# Tuning a nanobody against a Rap1a domain protein

The target is a Rap1a immunity protein domain-containing protein from Phenylobacterium. Its binding site combines two helical stretches, a short strand and neighboring loops.

Target sequence: MLWLMALTVVTALPPPVPTHPGFVDAAQLAAICSADGPEAEGPRALCLGYVTGAVDQLLARVPGRRPATVCPPADLTPKAAVDAVMRYARFAATGKGIGAADFVRFALERAYPCPVDRSRR

Starting binder, a 125-residue nanobody: DVQLVESGGGLVQPGGSLRLSCAASGRTSSIYTMGWFRQAPGKEREFVVAIFGGDQTIDAVSLEGRFTISRDNAKNTVYLQINSLRPEDTAVYYCASSDDEGPSLFFDAEDYDYWGQGTLVTVSS

This is the structural model for those sequences.
Amino acid sequence: MLWLMALTVVTALPPPVPTHPGFVDAAQLAAICSADGPEAEGPRALCLGYVTGAVDQLLARVPGRRPATVCPPADLTPKAAVDAVMRYARFAATGKGIGAADFVRFALERAYPCPVDRSRR
Amino acid sequence: DVQLVESGGGLVQPGGSLRLSCAASGRTSSIYTMGWFRQAPGKEREFVVAIFGGDQTIDAVSLEGRFTISRDNAKNTVYLQINSLRPEDTAVYYCASSDDEGPSLFFDAEDYDYWGQGTLVTVSS
């Protein structure tokens, strides 16, 4: 009669969405920012452009976003931001999976931390 | 709370290798960062290496290439592989953890919420 068909339901989780790794990693940024010698003008201009762009994005305010993690002075200069990145690079080597934008954020969070409640247990 | 227990310390010869373990228990789902610090006699505790997020790592510049962190999520354990051991690596090694939304300030001991008791590594000279 009519009941010989078995329904097989296959369920699968969707595959993870690939993430773009970013265009510049932390090691590349550290190299261009630390360039010296007679040909350093180009790499240093690139460093300044990248760092200021990353900081501008980091400081951009979007209503409803999480609290800021970087609290720089109102008169923060592009040079001061690059200097913070270079100081951070002297202590931190990048092991794996760190993009340049995250590296800039880490450097700025260390140089210009926002106030935190230090009375926690 | 999170509890951390280090193991694997001991006496080794220069040029040798050692693997330290740090087993985490308790509220391990809140852990965002796990890190290793060390403290030599008479010195301040210093950052060695951390693992955070998925498998991203960051390490001290002066130690690159000799210290490798890895993670076994099934065991809630991180490992520190130390290669090419030198007498200056003699220290108490501490495991530490920081919660989700923890600071990106991997180097500062004050930003880690939980600490192990430490395990002594001695490199003979």
């Amino acid at each position: 009669m009519l009941w010989l068909m078995a329904l097989t339901v296959v369920t699968a989780l969707p595959p993870p969405v690939p993430t773009h790794p970013g265009f510049v990693d932390a090691a590349q940024l550290a190299a261009i920012c630390s360039a010296d010698g007679p040909e350093a003008e180009g790499p240093r201009a690139l460093c300044l452009g990248y760092v200021t762009g990353a900081v501008d994005q980091l400081l951009a305010r979007v209503p409803g976003r999480r609290p800021a993690t970087v609290c720089p002075p109102a008169d923060l200069t592009p040079k001061a931001a690059v200097d913070a990145v270079m100081r951070y690079a002297r202590f931190a080597a990048t092991g794996k999976g760190i993009g340049a934008a995250d590296f800039v954020r880490f450097a700025l969070e260390r140089a210009y931390p926002c106030p935190v409640d230090r009375s926690r247990r | 709370d999170v509890q951390l227990v280090e193991s694997g310390g001991g006496l080794v010869q220069p040029g040798g290798s050692l693997r330290l373990s740090c087993a985490a228990s308790g509220r391990t789902s809140s852990i965002y960062t796990m890190g290793w610090f060390r403290q030599a006699p008479g010195k301040e505790r210093e950052f060695v290496v951390a693992i955070f997020g998925g498998d991203q790592t960051i390490d001290a510049v002066s130690l690159e290439g000799r210290f490798t962190i890895s993670r076994d999520n099934a065991k809630n354990t991180v490992y520190l592989q130390i290669n090419s051991l030198r007498p200056e690596d003699t220290a108490v090694y501490y495991c530490a953890s920081s919660d989700d939304e923890g600071p990106s300030l991997f180097f500062d001991a004050e930003d880690y919420d939980y600490w192990g008791q430490g395990t002594l590594v001695t490199v003979s000279s």

Residues are numbered sequentially along each chain, not by an antibody scheme. The target offers aromatic Y88, F91 and F106, a strand from A92 to T94, and charged R105, E109 and R110. The nanobody meets it mainly through two loops, CDR2 and CDR3.

All structures and outcomes here are computed, and none has been checked by experiment. Each candidate adds substitutions to the best design so far, called the reference, and is compared with it.

## Candidate 1

Problem: In CDR3, S104 hydrogen-bonds to target R105 and E109, and both it and binder F106 touch target F106. Binder F107 lies against target Y88, F91, A92 and R110. What happens to binding with S104R, F106L and F107M?

Solution: Predicted binding deteriorates, and no reliable complex emerges. An arginine beside target R105 may be repelled, but the three effects cannot be separated. The starting design remains the reference.

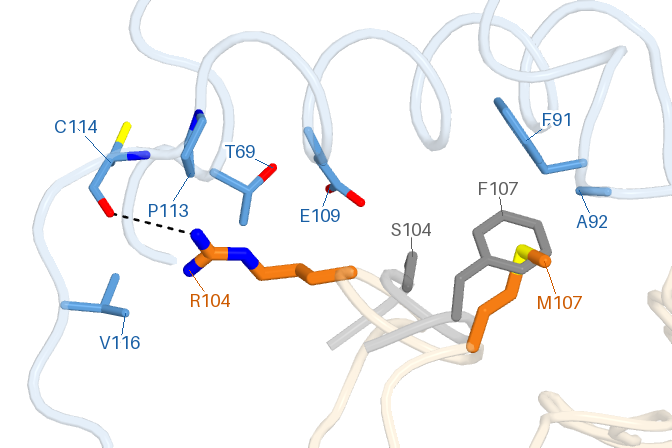
S104R and F107M near target F91, A92 and E109, with old side chains gray, new ones orange and target residues blue. Throughout, dashed lines are the polar contacts of just the one model drawn; some don't hold up in repeat predictions, and the text doesn't count them.

## Candidate 2

Problem: P103 in CDR3 has no steady partner, while F107 covers target Y88, F91, A92 and R110. Do P103R and F107I reduce the binder's hold?

Solution: No, the predicted hold becomes firmer, and this becomes the reference. I107 keeps contact with target Y88 and R110, so a branched aliphatic side chain appears sufficient. R103 sits near target R120, a pairing of like charges that does not explain the gain.

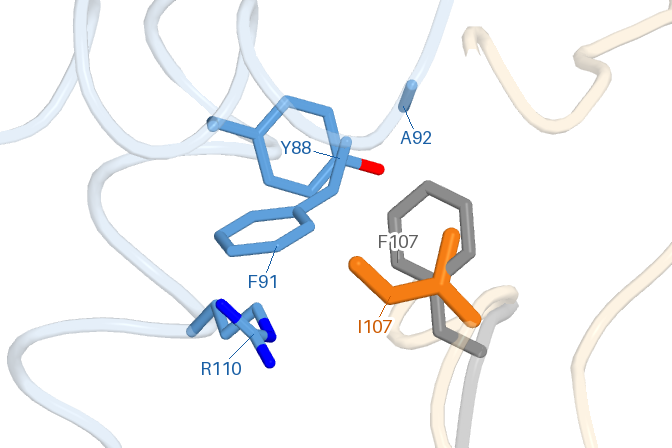
F107I beside target Y88, F91, A92 and R110.

## Candidate 3

Problem: F52 in CDR2 rests against target I98 and F106, and binder R103 is near target R120. In which direction do F52Y and R103P push binding?

Solution: Sharply downward in the prediction, with no dependable placement of the binder. Tyrosine may push a hydroxyl into a greasy contact, or restoring proline may constrain CDR3. Both are discarded.

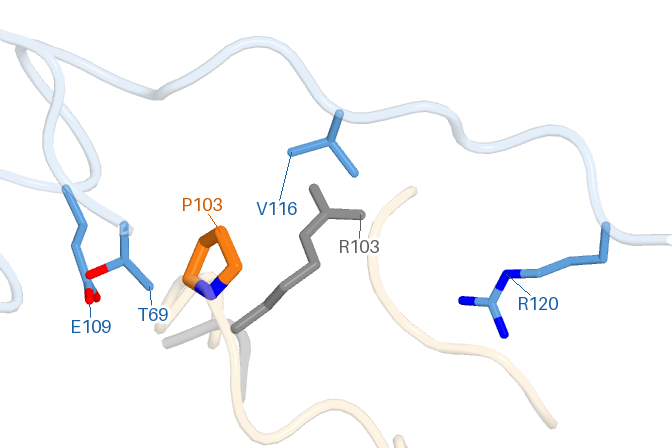
R103P with target T69, E109, V116 and R120.

## Candidate 4

Problem: T57 in CDR2 hydrogen-bonds to the backbone of target G95 and K96. In CDR3, F106 meets target F106, and D108 forms a salt bridge with target R110. Do T57L, F106L and D108A weaken the interaction?

Solution: Yes, the modelled interaction weakens greatly, and the reference stands. The bound arrangement is uncertain. Alanine cannot form a salt bridge, which makes D108A a plausible contributor.

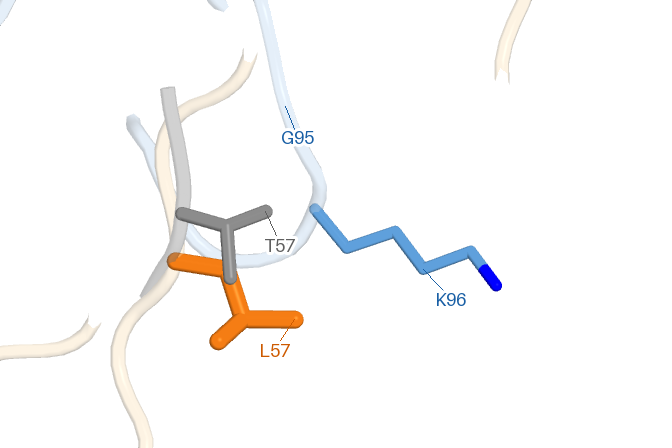
T57L next to target G95 and K96.

## Candidate 5

Problem: D55 in CDR2 grazes target K96, and binder F106 leans on target F106. Quick check on D55Q with F106E: gain, loss or wash?

Solution: A large predicted loss, without a convincing complex, so neither is kept. Placing charged glutamate against an aromatic surface probably costs it favorable contact with water.

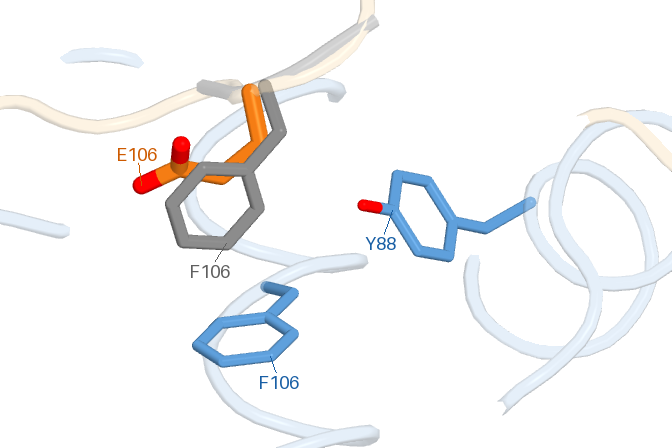
F106E, overlaid on the earlier design's pose, with target Y88 and F106.

## Candidate 6

Problem: Binder F106 and D108 give CDR3 a hydrophobic contact with target F106 and an ionic one with target R110. Would F106V and D108N be a step backward?

Solution: Yes, computed binding worsens greatly, and both are dropped. No clear binding mode remains. Valine may be too short to reach the ring, while asparagine keeps aspartate's shape but lacks its charge.

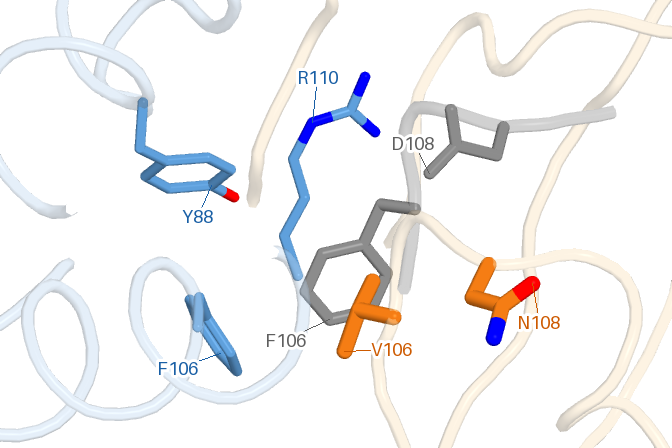
F106V and D108N with target Y88, F106 and R110.

## Candidate 7

Problem: In CDR2, I58 nestles among target Y88, A92 and I98, and D59 pairs backbone to backbone with target A93. What happens when the binder carries I58F and D59A?

Solution: Binding is predicted to deteriorate, so the reference stays. The binder shifts: F58 meets target I98 and F103, and A59 only brushes target A93. Binder T57 and V61 lose their backbone bonds to target G95 and F91. New contacts, including binder F47 against target F91, apparently fail to compensate. The bulky ring may pry the paired backbones apart.

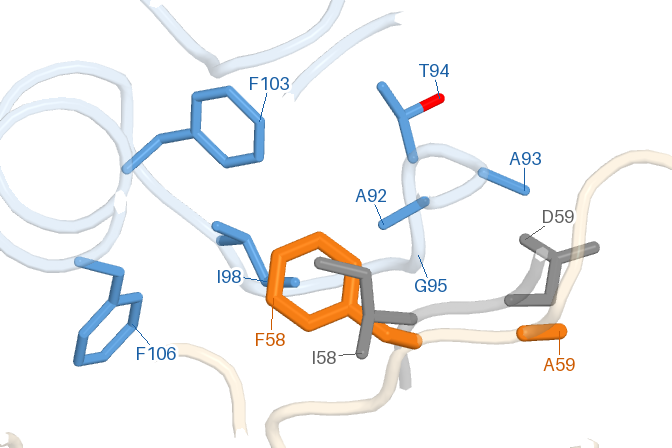
I58F and D59A among target A92, A93, I98 and F103.

## Candidate 8

Problem: Binder D55 lightly touches target K96, while I58 fits against target Y88, A92 and I98. Do D55R and I58F loosen the hold?

Solution: Yes, the predicted hold is much reduced, with no trustworthy orientation, and neither is retained. A second loss involving I58F suggests the ring fits poorly, although arginine could also be repelled by target K96.

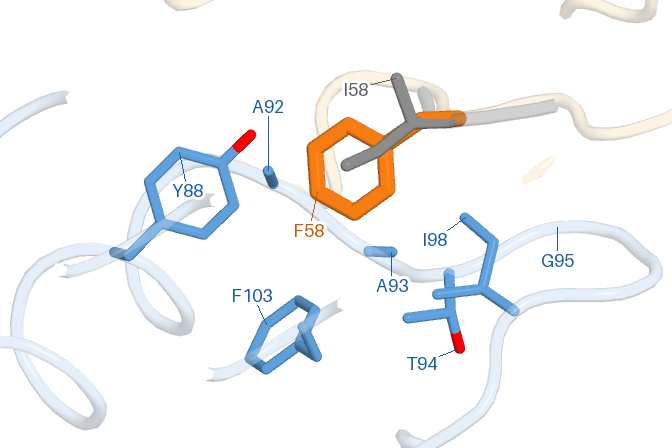
I58F, overlaid on the earlier design's pose, with target Y88, A92, I98 and F103.

## Candidate 9

Problem: In CDR3, I107 touches target Y88 and R110, while D113 has no lasting target contact. Which way do I107V and D113N push binding?

Solution: Steeply downward in the model, leaving the reference unchanged. The complex is poorly defined. Valine is one carbon smaller and may leave a gap, though D113N could affect the loop indirectly.

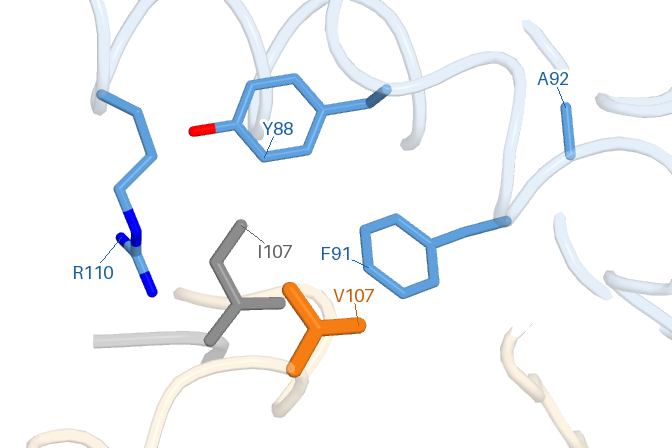
I107V facing target Y88, F91, A92 and R110.

## Candidate 10

Problem: In CDR3, E101 skims target R66, R103 lies near target R120, and I107 contacts target Y88 and R110. Do E101D, R103K and I107M weaken the interaction?

Solution: Yes, it is predicted to weaken severely, and all three are set aside. The binder finds no reliable position. Every charge is preserved, so shape or flexibility is the likelier cause, perhaps from methionine at 107.

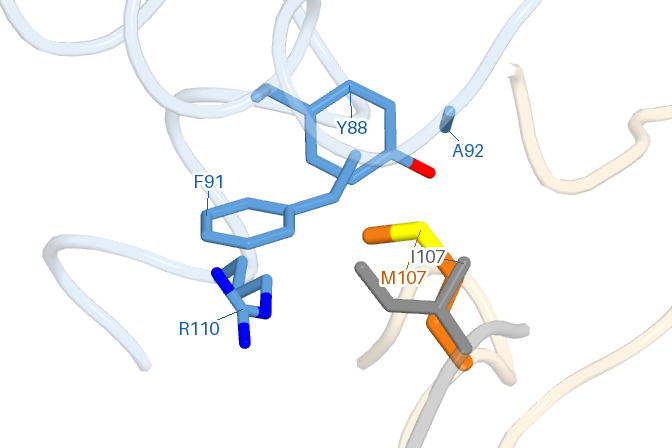
I107M, overlaid on the earlier design's pose, with target Y88, F91, A92 and R110.

## Candidate 11

Problem: Binder F106 sits against target F106, and neighboring I107 against target Y88 and R110. Are F106Y and I107V a gain, a loss or a wash?

Solution: A heavy computed loss, with no credible bound structure, so the reference holds. Both candidates with V107 fare badly, consistent with an underfilled contact, but tyrosine's added hydroxyl may also be unwelcome.

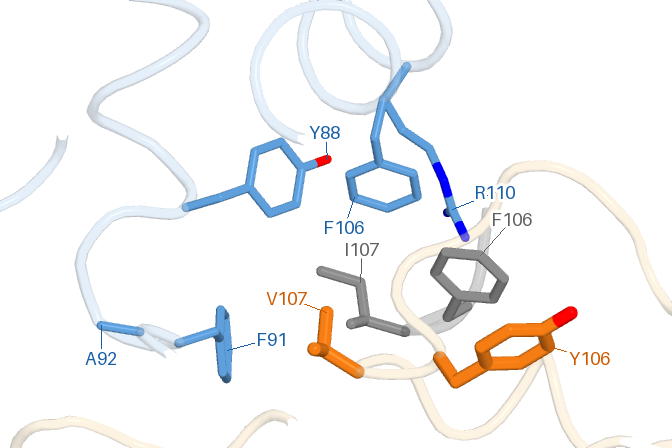
I107V and F106Y with target Y88, F106 and R110.

## Candidate 12

Problem: Binder D59 bonds to target A93 through its backbone, and E101 makes only glancing contact with target R66. Would D59F and E101D be a step backward?

Solution: No, they are a large predicted step forward and give the new reference. F59 keeps the backbone bond and adds side-chain contact with target A93 and T94. D101 merely brushes target R120, and binder Q56 loses its hydrogen bond to target G97. Covering the strand with a nonpolar ring is the likelier benefit, though neither substitution is tested alone.

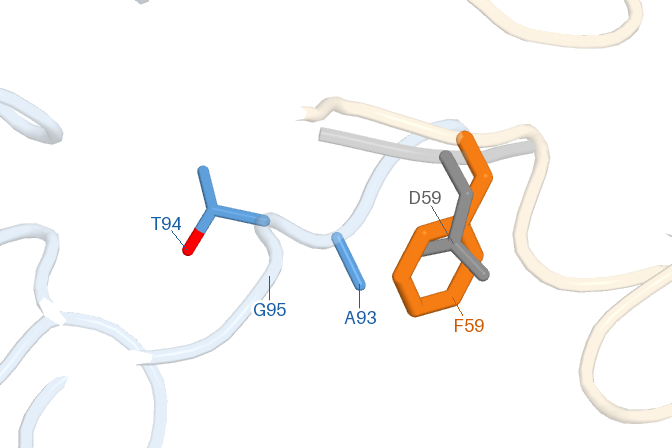
D59F alongside target A93, T94 and G95.

## Candidate 13

Problem: Binder F59 covers target A93 and T94, D101 grazes target R120, and D108 pairs with target R110. What happens to binding with F59D, D101E and D108E?

Solution: Predicted binding deteriorates sharply, and the reference is kept. The two reversions undo the previous gain, leaving candidate 2 plus D108E. Candidate 2 has a defined interface and this one does not, suggesting that side-chain length matters at 108 even when charge is preserved.

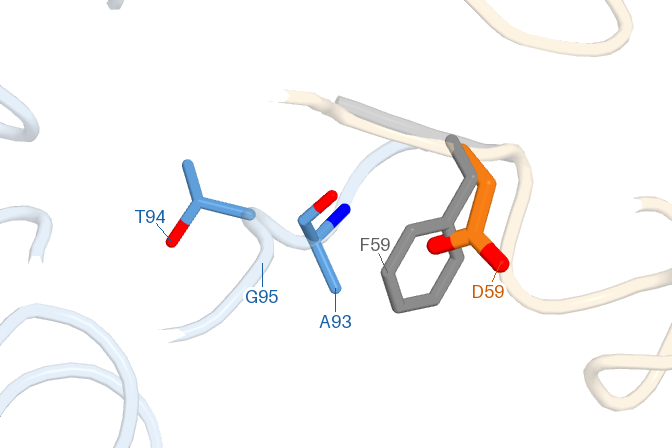
F59D, overlaid on the earlier design's pose, with target A93, T94 and G95.

## Candidate 14

Problem: Binder T57 shares a backbone bond with target G95. In CDR3, F106 contacts target F106, and D111 just reaches target R121. Do T57M, F106L and D111G reduce the hold?

Solution: No, the modelled hold becomes firmer, and all three join the reference. M57 keeps the backbone bond, L106 still meets target F106, and G111 has no steady partner. These contacts do not explain the gain. Leucine is evidently tolerated at 106, so the losses in candidates 1 and 4 may stem from their other substitutions.

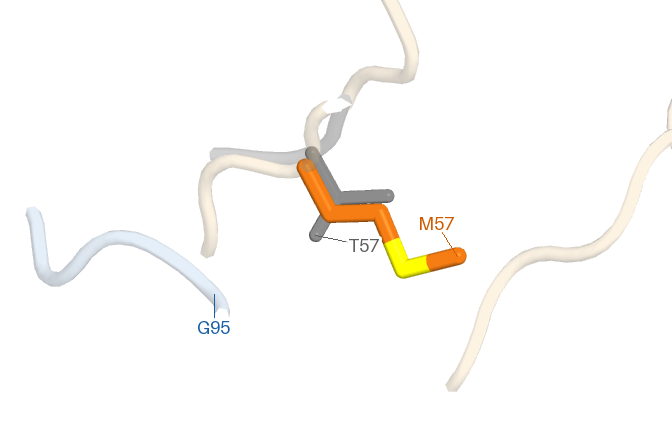
T57M beside target G95.

## Candidate 15

Problem: In CDR3, D101 now lightly touches target R66, and L105 rests on target E109. In which direction do D101M and L105V push binding?

Solution: Downward, by prediction, so neither is adopted. M101 still only skims target R66, V105 scarcely reaches target E109 and R110, and binder S104 loses its backbone hydrogen bond to target E109. The shorter valine may support this part of the loop less well.

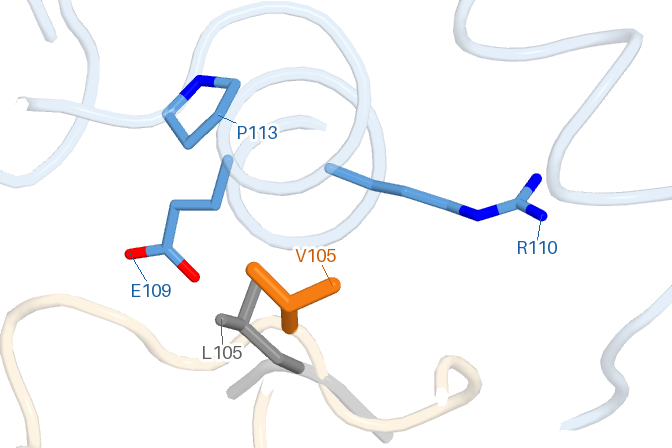
L105V near target E109, R110 and P113.

## Candidate 16

Problem: Binder S104 hydrogen-bonds to target R105 and E109 and touches target F106, while L105 lies against target E109. Do S104N and L105V weaken the interaction?

Solution: Yes, the computed interaction weakens, and the reference remains. N104 retains only a faint contact with target E109, and V105 has no stable partner. Small serine and longer leucine seem to fit this helix better.

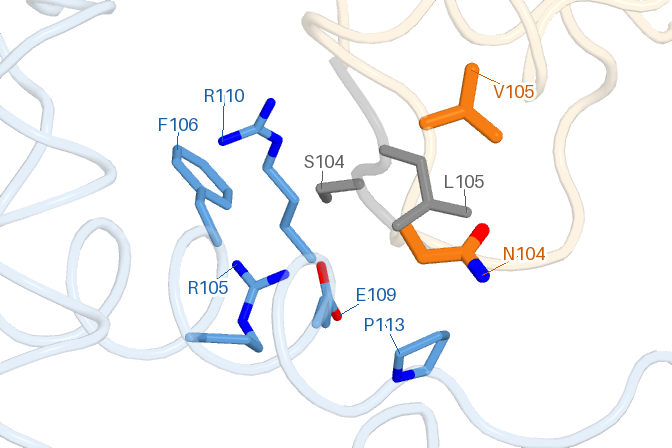
S104N and L105V with target R105, F106, E109 and R110.

## Candidate 17

Problem: Binder F59 bonds to the backbone of target A93 and covers target T94. Binder S104 engages target R105, F106 and E109. Quick check on F59I with S104L: gain, loss or wash?

Solution: A predicted loss, so neither is carried forward. Both keep their backbone bonds, but I59 touches target A93 instead of T94, and L104 loses the hydrogen bond to target R105. Either change might outweigh gains elsewhere, including a salt bridge from binder D101 to target R66.

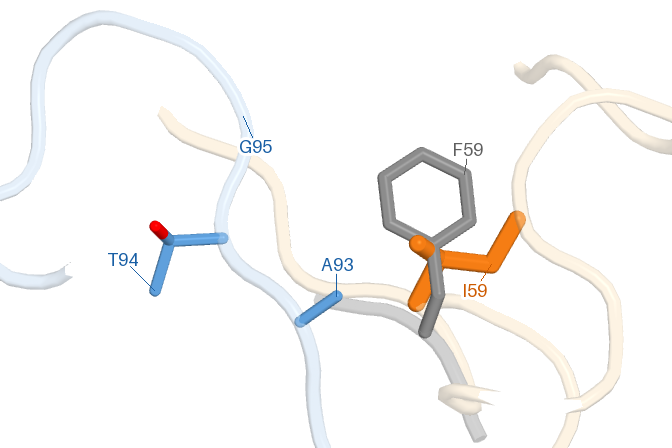
F59I beside target A93, T94 and G95.

## What this target wants

Candidate 14 is the best design, with a confidently modelled interface and far better predicted binding than the start. It carries T57M, D59F, E101D, P103R, F106L, F107I and D111G.

Final sequence: DVQLVESGGGLVQPGGSLRLSCAASGRTSSIYTMGWFRQAPGKEREFVVAIFGGDQMIFAVSLEGRFTISRDNAKNTVYLQINSLRPEDTAVYYCASSDDDGRSLLIDAEGYDYWGQGTLVTVSS

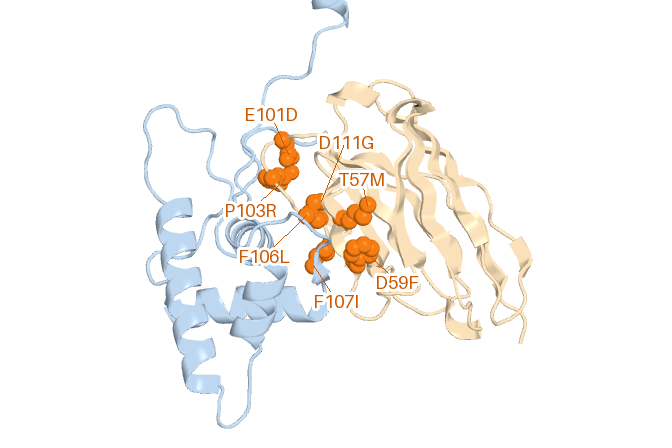
The final complex, with the target pale blue, the binder pale orange and side chains that differ from the start as orange spheres.

Because substitutions come in groups, individual preferences are inferences. Along the target's strand and its flanks, the predictions favor backbone pairing from binder 57, 59 and framework V61 to target G95, A93 and F91. Nonpolar side chains reinforce that pairing: binder F52 against target I98 and F106, I58 against target Y88 and A92, and a ring at 59 over target T94.

In CDR3, they favor a small hydrogen-bonding serine at 104, leucine at 105, leucine or phenylalanine at 106, isoleucine at 107, and aspartate at 108 to pair with target R110.

They disfavor a bulky ring at binder 58, larger residues at 104, valine at 105 through 107, polar groups at 106, methionine at 107, and neutralizing or lengthening D108.